Nanobody variants against a FeoA-like protein from Gammaproteobacteria

Target, a ferrous iron transporter FeoA-like domain-containing protein: MTHVSHSVDAADSRSLWSLSVDERAYVAFVSDHDGDNICQRLADMGFLAGRSVTCLVTTGFGAPRVYAVGGSTYSIDKRTAQLIRVVNERPA

Starting nanobody: EVQLVESGGGLVQPGGSLTLSCAASGFTLIIRLMAWYRQAPGKKRELVAGVGYSGVTVYMDSVKGRFTISRDNAKNSVYLQMNSLRAEDTAVYYCAAVSLDDYGLVLRYWGQGTLVTVSS

This is the structural model for those sequences.
Amino acid sequence: MTHVSHSVDAADSRSLWSLSVDERAYVAFVSDHDGDNICQRLADMGFLAGRSVTCLVTTGFGAPRVYAVGGSTYSIDKRTAQLIRVVNERPA
Amino acid sequence: EVQLVESGGGLVQPGGSLTLSCAASGFTLIIRLMAWYRQAPGKKRELVAGVGYSGVTVYMDSVKGRFTISRDNAKNSVYLQMNSLRAEDTAVYYCAAVSLDDYGLVLRYWGQGTLVTVSS
């Protein structure tokens, strides 16, 4: 997992979970949490800095939501989605 | 021209089963997600179940264990097997399909709906 020093300021990012249905954003970075390799697993799924991500469907409170990234579609729970930070414009 | 055609709705007794089908035509792009929504009189339309192109699924809590969504990617069709039906499942059921174009713009399409009535 790479945190590029020239990537988006963390204060300008928001949670993947904050996306509304049909809203597109760009992955800024993925927060590492408790050293359980979640960051690497998310990178392997395609959650890499600069990648486009789109929310396709939501369900009830706290239930997993469906996102499209890297040509694939995933069901992501709230806790995991909160680790994925996104921005509205593709990082330079 | 993109079209979604639902079928399989009808009148069924509580505890009964129905299978809803939806055939999508006119798509030139991969349908990233196919889903069923429902709307009962006086209520907002709500997601019932969805299935992604790779087979990942999502269900609303009240239908888990009773409903099964599946899709046939070769036919661009989605199915909802509804078992152990209850009166609260009575609604118009709508098929939805979601694609992304070459620029990442979301293209969302809806069918006209099929009525499911669960009544003794």

The site lay mostly on the target's strands, where Leu56, Val57, Val66 and Ala68 offered a hydrophobic surface, Asp22 and Arg24 supplied charge, and Gly71 to Ser75 added a more polar stretch. All structures and binding outcomes here were computed predictions, not measurements. Residues are numbered sequentially along each chain, without an antibody scheme. Each candidate was made by editing the template, the best nanobody so far.

The first candidate carried Val106Tyr in CDR3, where valine rested against target Asp22. With this edit, engagement with the target was predicted to be severely impaired. The variant could not be placed reliably, so no new contacts could be assigned. The ring may have been too large for the space.

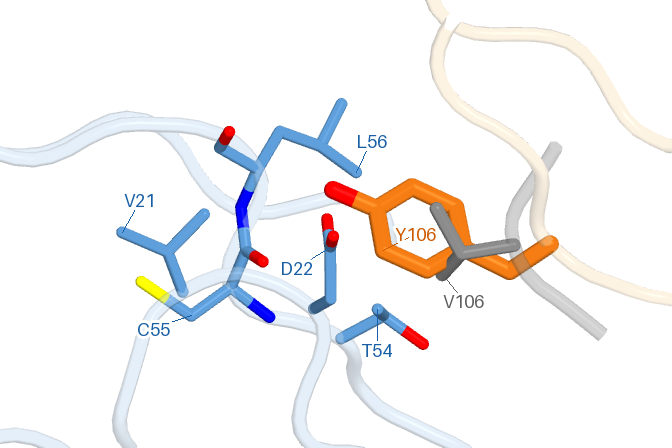
Val106Tyr laid onto the template's pose, with the old side chain gray, the new one orange, and target residues including Asp22, Thr54 and Leu56 blue. In every panel, a dashed line is a polar contact in that particular model; only those that persist from model to model count as bonds in the text.

Gly52Leu + Leu105Arg changed a CDR2 glycine with no stable contact and a CDR3 leucine that grazed target Arg24. Predicted binding improved, and this candidate became the template. Leu52 packed against target Val66, Thr73 and Tyr74, while Arg105 found no lasting partner. New hydrophobic burial at 52 seemed the likelier cause, although the edits were not tested separately.

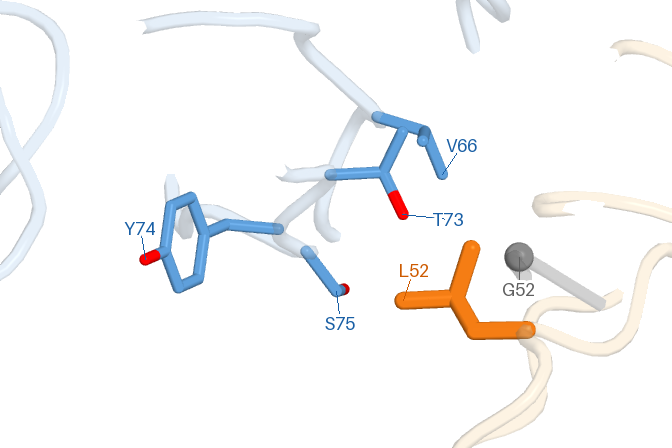
Gly52Leu beside target Val66, Thr73, Tyr74 and Ser75.

Val56Ser replaced a CDR2 valine that only brushed target Ser75. The edit was computed to be beneficial and was carried forward. Serine made no persistent contact, though binder Val58 now reached target Pro64. A small polar residue may have suited this largely unburied position, but the contacts explained little.

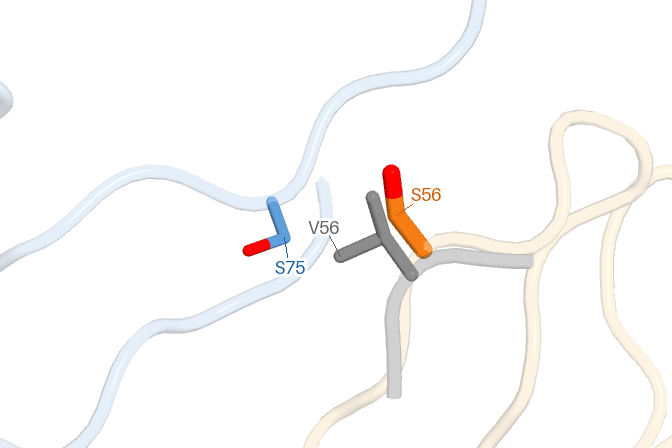
Val56Ser beside target Ser75.

Arg32Tyr altered a CDR1 arginine that lay against target Gly71 and Thr73 and hydrogen-bonded to Thr73 and the Ser72 backbone. Grafting it onto the template greatly loosened the modelled grip. Of those contacts, tyrosine kept only the packing against Thr73, and binder Leu100 left target Leu56. A rigid ring probably fitted this polar stretch poorly.

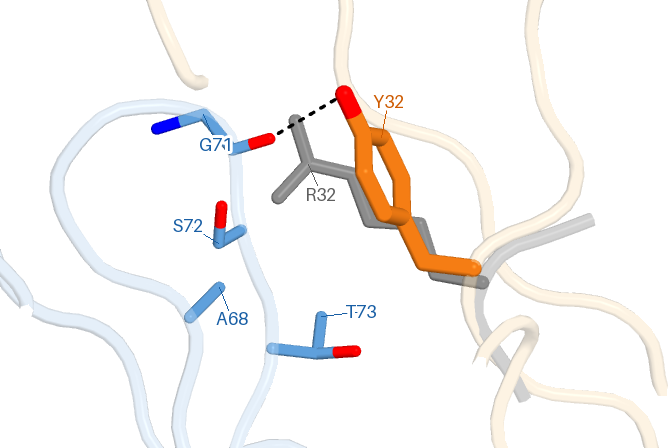
Arg32Tyr with target Gly71, Ser72 and Thr73.

Arg108Gln changed the CDR3 arginine that formed a salt bridge with target Asp22 and a hydrogen bond to the backbone of target Leu56. Engagement was predicted to be much weaker. Glutamine scarcely reached Asp22, and binder Arg32 also lost its hydrogen bonds. The shorter, neutral side chain apparently could not replace arginine's charge and reach.

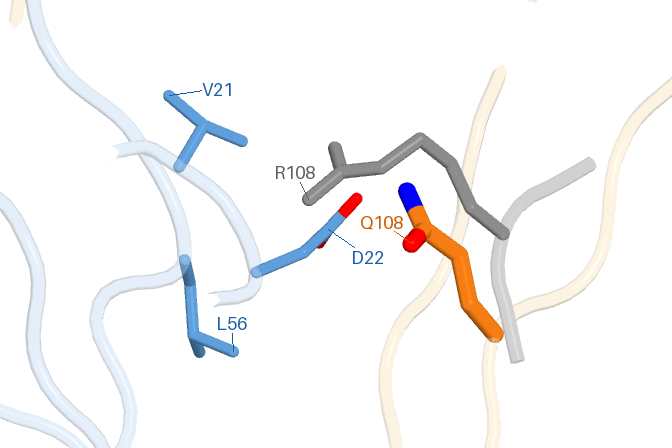
Arg108Gln with target Val21, Asp22 and Leu56.

Arg32Phe returned to the arginine lying along target Gly71 to Thr73. Computed binding worsened sharply. Phenylalanine still touched Gly71 and Thr73, without the hydrogen bonds, while binder Leu100 lost target Leu56 and binder Val106 shifted off target Asp22. Similar packing evidently did not make a hydrophobic ring an adequate substitute.

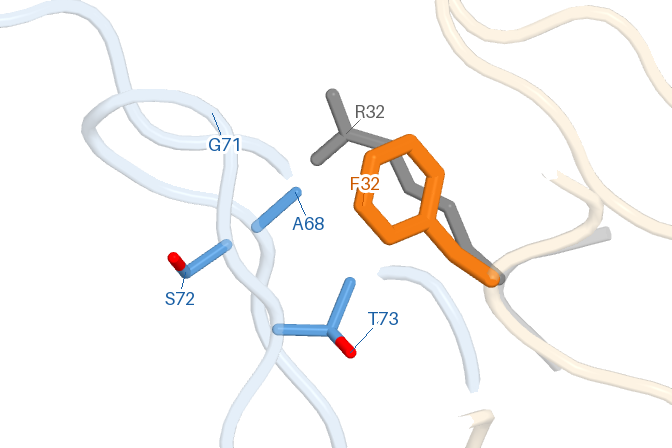
Arg32Phe with target Gly71, Ser72 and Thr73.

Leu52Asp replaced the CDR2 leucine seated on target Val66, Thr73 and Tyr74. Relative to the template, it was predicted to be strongly detrimental. Aspartate hydrogen-bonded to Thr73 but gave up the packing, and binder Arg32 lost its hydrogen bonds. The new bond probably could not repay the cost of putting a charge against a partly hydrophobic patch.

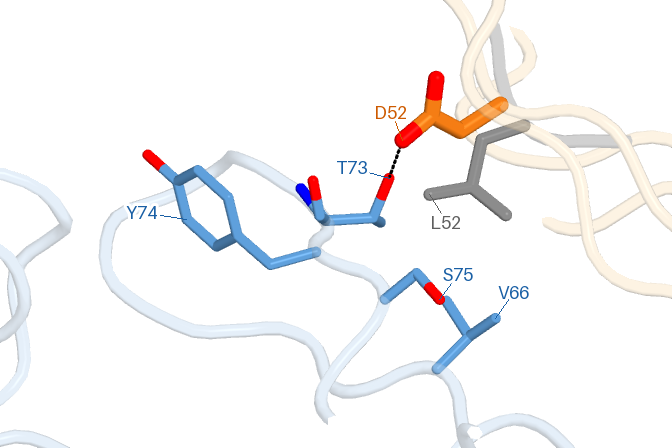
Leu52Asp beside target Val66, Thr73 and Tyr74.

Arg32Phe + Val58Phe changed both the arginine at target Gly71 to Thr73 and a CDR2 valine touching target Pro64 and Val66. Adding the pair loosened the predicted grip considerably. Phe32 touched only target Thr73, Phe58 met target Val57 and Val66, and binder Leu52 lost target Tyr74. Since Arg32Phe had fared badly alone, Val58Phe could be judged only as failing to rescue it.

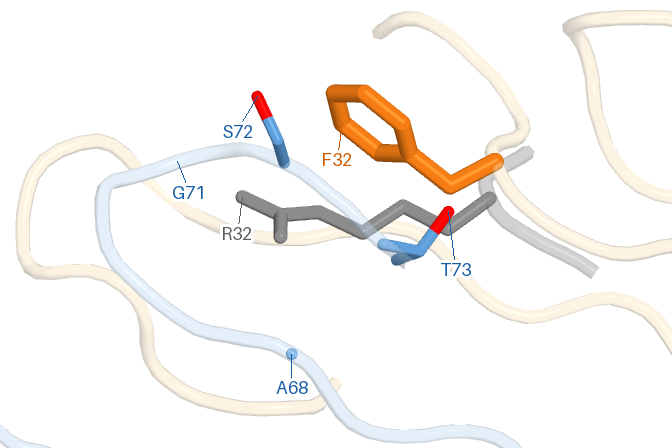
Arg32Phe in the paired candidate, with target Gly71, Ser72 and Thr73.

Arg32Asn + Asp102Arg edited the same hydrogen-bonding arginine along with a CDR3 aspartate that had no regular target partner. Engagement was expected to be preserved, and the template stayed as it was. Asn32 packed against target Thr73 without the old hydrogen bonds, and Arg102 remained unengaged. Either those bonds were dispensable or the two edits offset each other.

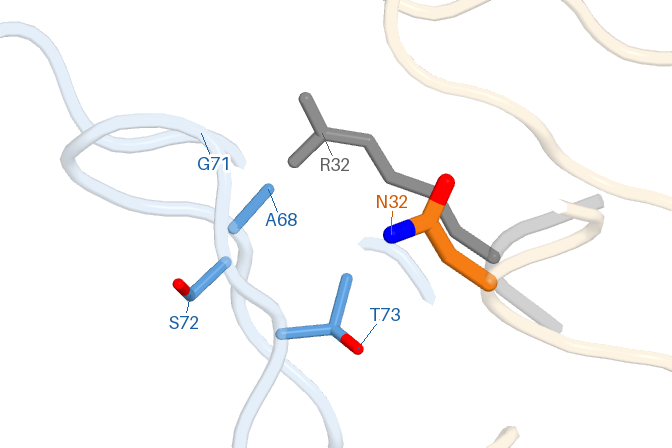
Arg32Asn in the paired candidate, with target Gly71, Ser72 and Thr73.

Val106Phe revisited the CDR3 valine next to target Asp22. Modelled binding worsened greatly. The ring reached target Leu56, Ala68 and Thr73, but binder Arg32 lost its hydrogen bonds and its contact with target Gly71. As with tyrosine, bulk was the likely problem, with the added packing apparently disturbing the neighbouring interface.

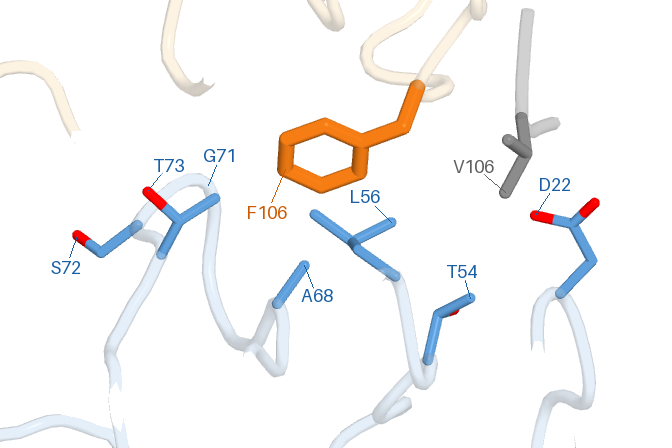
Val106Phe with target Asp22, Leu56, Ala68 and Thr73.

Arg32Leu put an aliphatic side chain where arginine met target Gly71 to Thr73. It was predicted to be detrimental, though less so than the aromatic edits there. Leucine retained only Thr73, and binder Leu100 lost target Leu56. Hydrophobic residues seemed ill suited to this polar stretch, and large rings especially so.

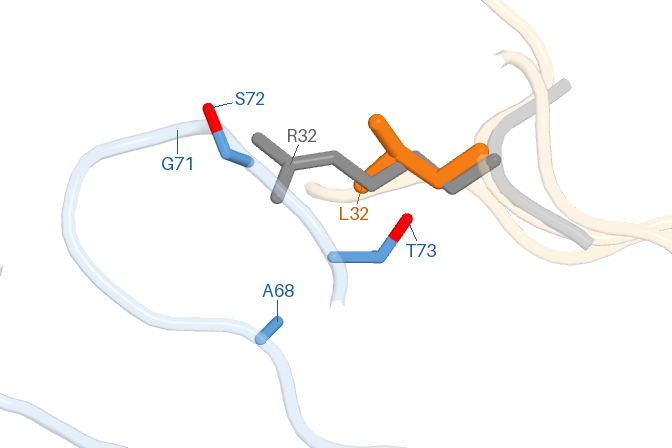
Arg32Leu with target Gly71, Ser72 and Thr73.

Leu33Ile changed a CDR1 leucine in contact with target Val57. Grafting it on left the computed grip about the same, and it was not kept. Isoleucine touched target Leu56 and Val66 as well as Val57, while binder Arg32 lost target Gly71 and its bond to the Ser72 backbone. The gains and losses may have cancelled.

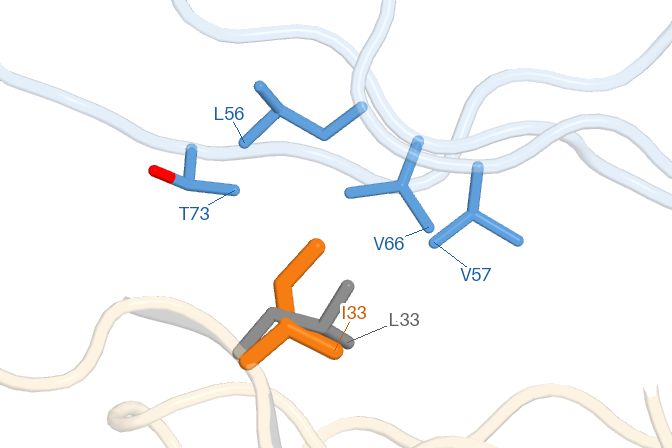
Leu33Ile beside target Leu56, Val57 and Val66.

Leu100Glu replaced a CDR3 leucine lying on target Leu56 and Ala68. With this edit, predicted engagement was heavily impaired. Glutamate left Leu56 and only skimmed Ala68. A carboxylate was probably a poor match for these nonpolar side chains, which offered nothing to replace the water around it.

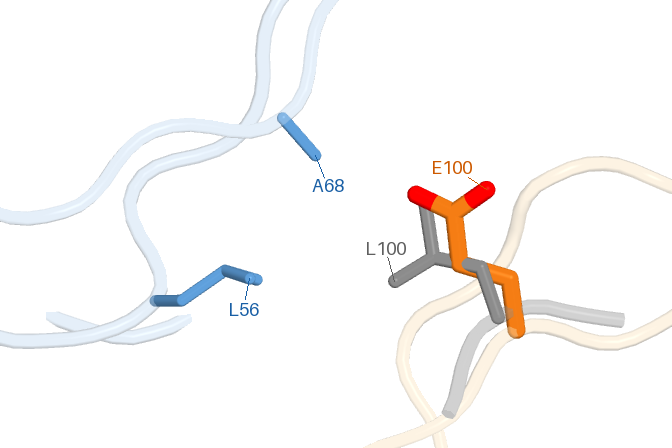
Leu100Glu beside target Leu56 and Ala68.

Arg32Asn was then tried alone at the arginine bonded to target Ser72 and Thr73. Predicted binding held, and the template was retained. Asparagine again touched only Thr73, while binder Leu100 moved from target Leu56 to Gly71. Arginine's hydrogen bonds therefore appeared dispensable, and the penalties for tyrosine, phenylalanine and leucine more likely reflected their hydrophobic bulk.

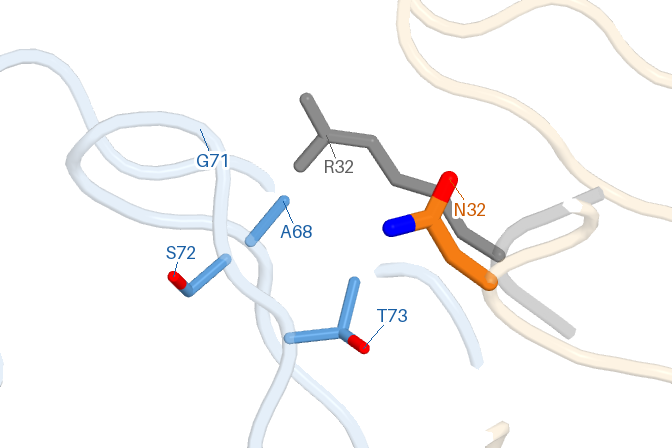
Arg32Asn with target Gly71, Ser72 and Thr73.

Val106Ala shortened the CDR3 side chain resting on target Asp22. The edit was predicted to be beneficial and entered the template. Alanine kept the Asp22 contact, the backbone of binder Gly104 gained a hydrogen bond to target Thr54, and binder Leu33 regained target Leu56. The smaller residue probably let the loop settle closer, even though binder Arg105 now approached the like-charged target Arg24.

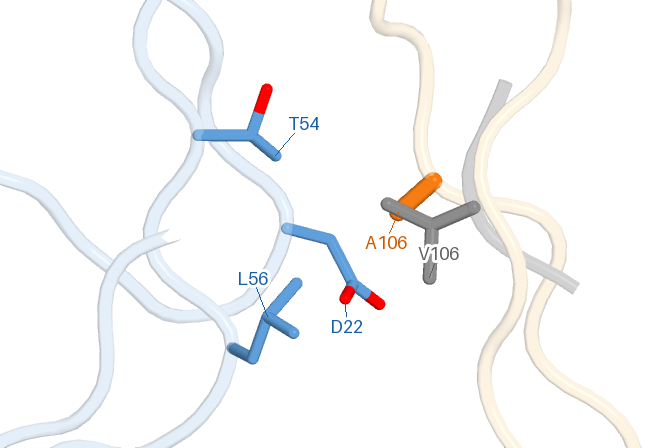
Val106Ala with target Asp22, Thr54 and Leu56.

Arg105Tyr + Ala106Pro changed the CDR3 residues touching target Arg24 and Asp22, respectively. Adding both left the modelled grip essentially unchanged, and neither was kept. Tyr105 lay against Arg24 without the charge conflict, and Pro106 met target Thr54 and Leu56, but binder Gly104 lost its backbone bond. Relief of repulsion may have balanced a less favourable loop shape.

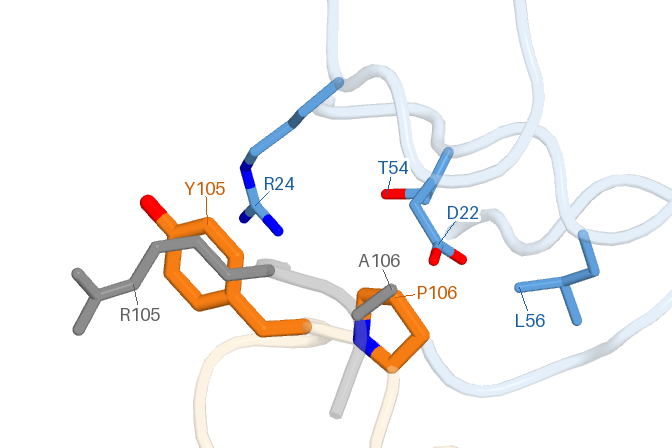
Arg105Tyr + Ala106Pro with target Asp22, Arg24, Thr54 and Leu56.

Leu100Tyr + Ala106Asn replaced the leucine on target Ala68 and the alanine on target Asp22. Engagement was predicted to fall steeply. Tyr100 had no stable contact, Asn106 touched target Leu56, and the backbone bonds from binder Tyr103 and Gly104 to target Arg24 and Thr54 disappeared. Either larger residue could have displaced CDR3.

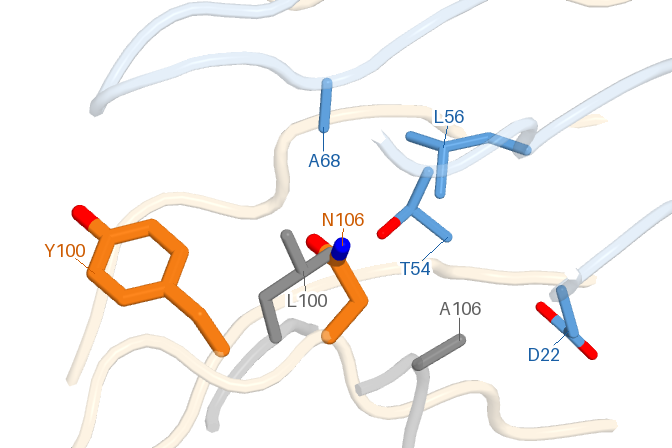
Leu100Tyr + Ala106Asn with target Asp22, Thr54, Leu56 and Ala68.

Ala106Leu changed only the alanine next to target Asp22. Computed binding worsened markedly. Leucine packed against target Thr54 and Leu56, but binder Tyr103 and Gly104 again lost their backbone bonds. This supported the inference that a large side chain at 106 kept the loop from seating well.

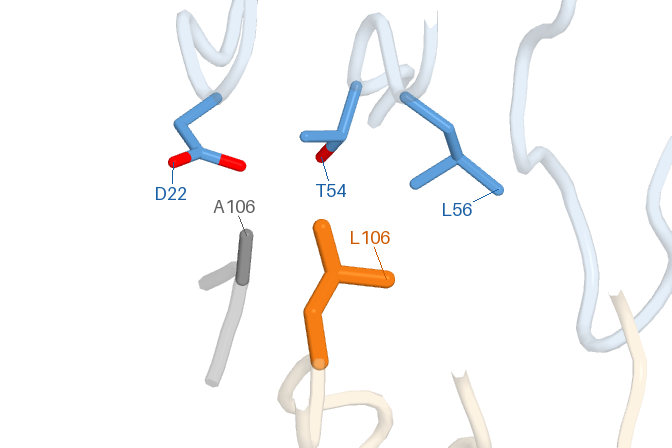
Ala106Leu with target Asp22, Thr54 and Leu56.

The best design carried Gly52Leu + Val56Ser + Leu105Arg + Val106Ala. It was predicted to bind far better than the starting nanobody, with moderate confidence in the modelled interface.

Final nanobody: EVQLVESGGGLVQPGGSLTLSCAASGFTLIIRLMAWYRQAPGKKRELVAGVLYSGSTVYMDSVKGRFTISRDNAKNSVYLQMNSLRAEDTAVYYCAAVSLDDYGRALRYWGQGTLVTVSS

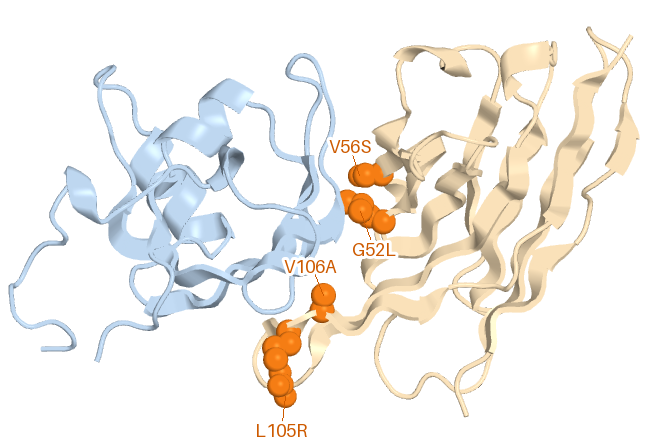
The whole final complex, with the target pale blue, the binder pale orange and the side chains that differ from the start as orange spheres.

Overall, the predictions favoured aliphatic cover for the target's strands: binder Leu52 on target Val66, Thr73 and Tyr74, binder Leu100 on target Ala68, and leucine or isoleucine at binder position 33 on target Leu56 and Val57. In CDR3 they favoured Arg108 paired with target Asp22, and a small residue at 106, with alanine apparently letting the loop backbone bond to target Arg24 and Thr54. Binder position 32 did best with a polar, nonaromatic residue, either arginine or asparagine, and binder position 56 did better with serine than valine.

In the binder, the predictions argued against acidic residues at 52 or 100, glutamine in place of Arg108, and aromatic residues or leucine at 32 or 106. Extra side-chain packing was no advantage where it came at the expense of the surrounding loops' fit.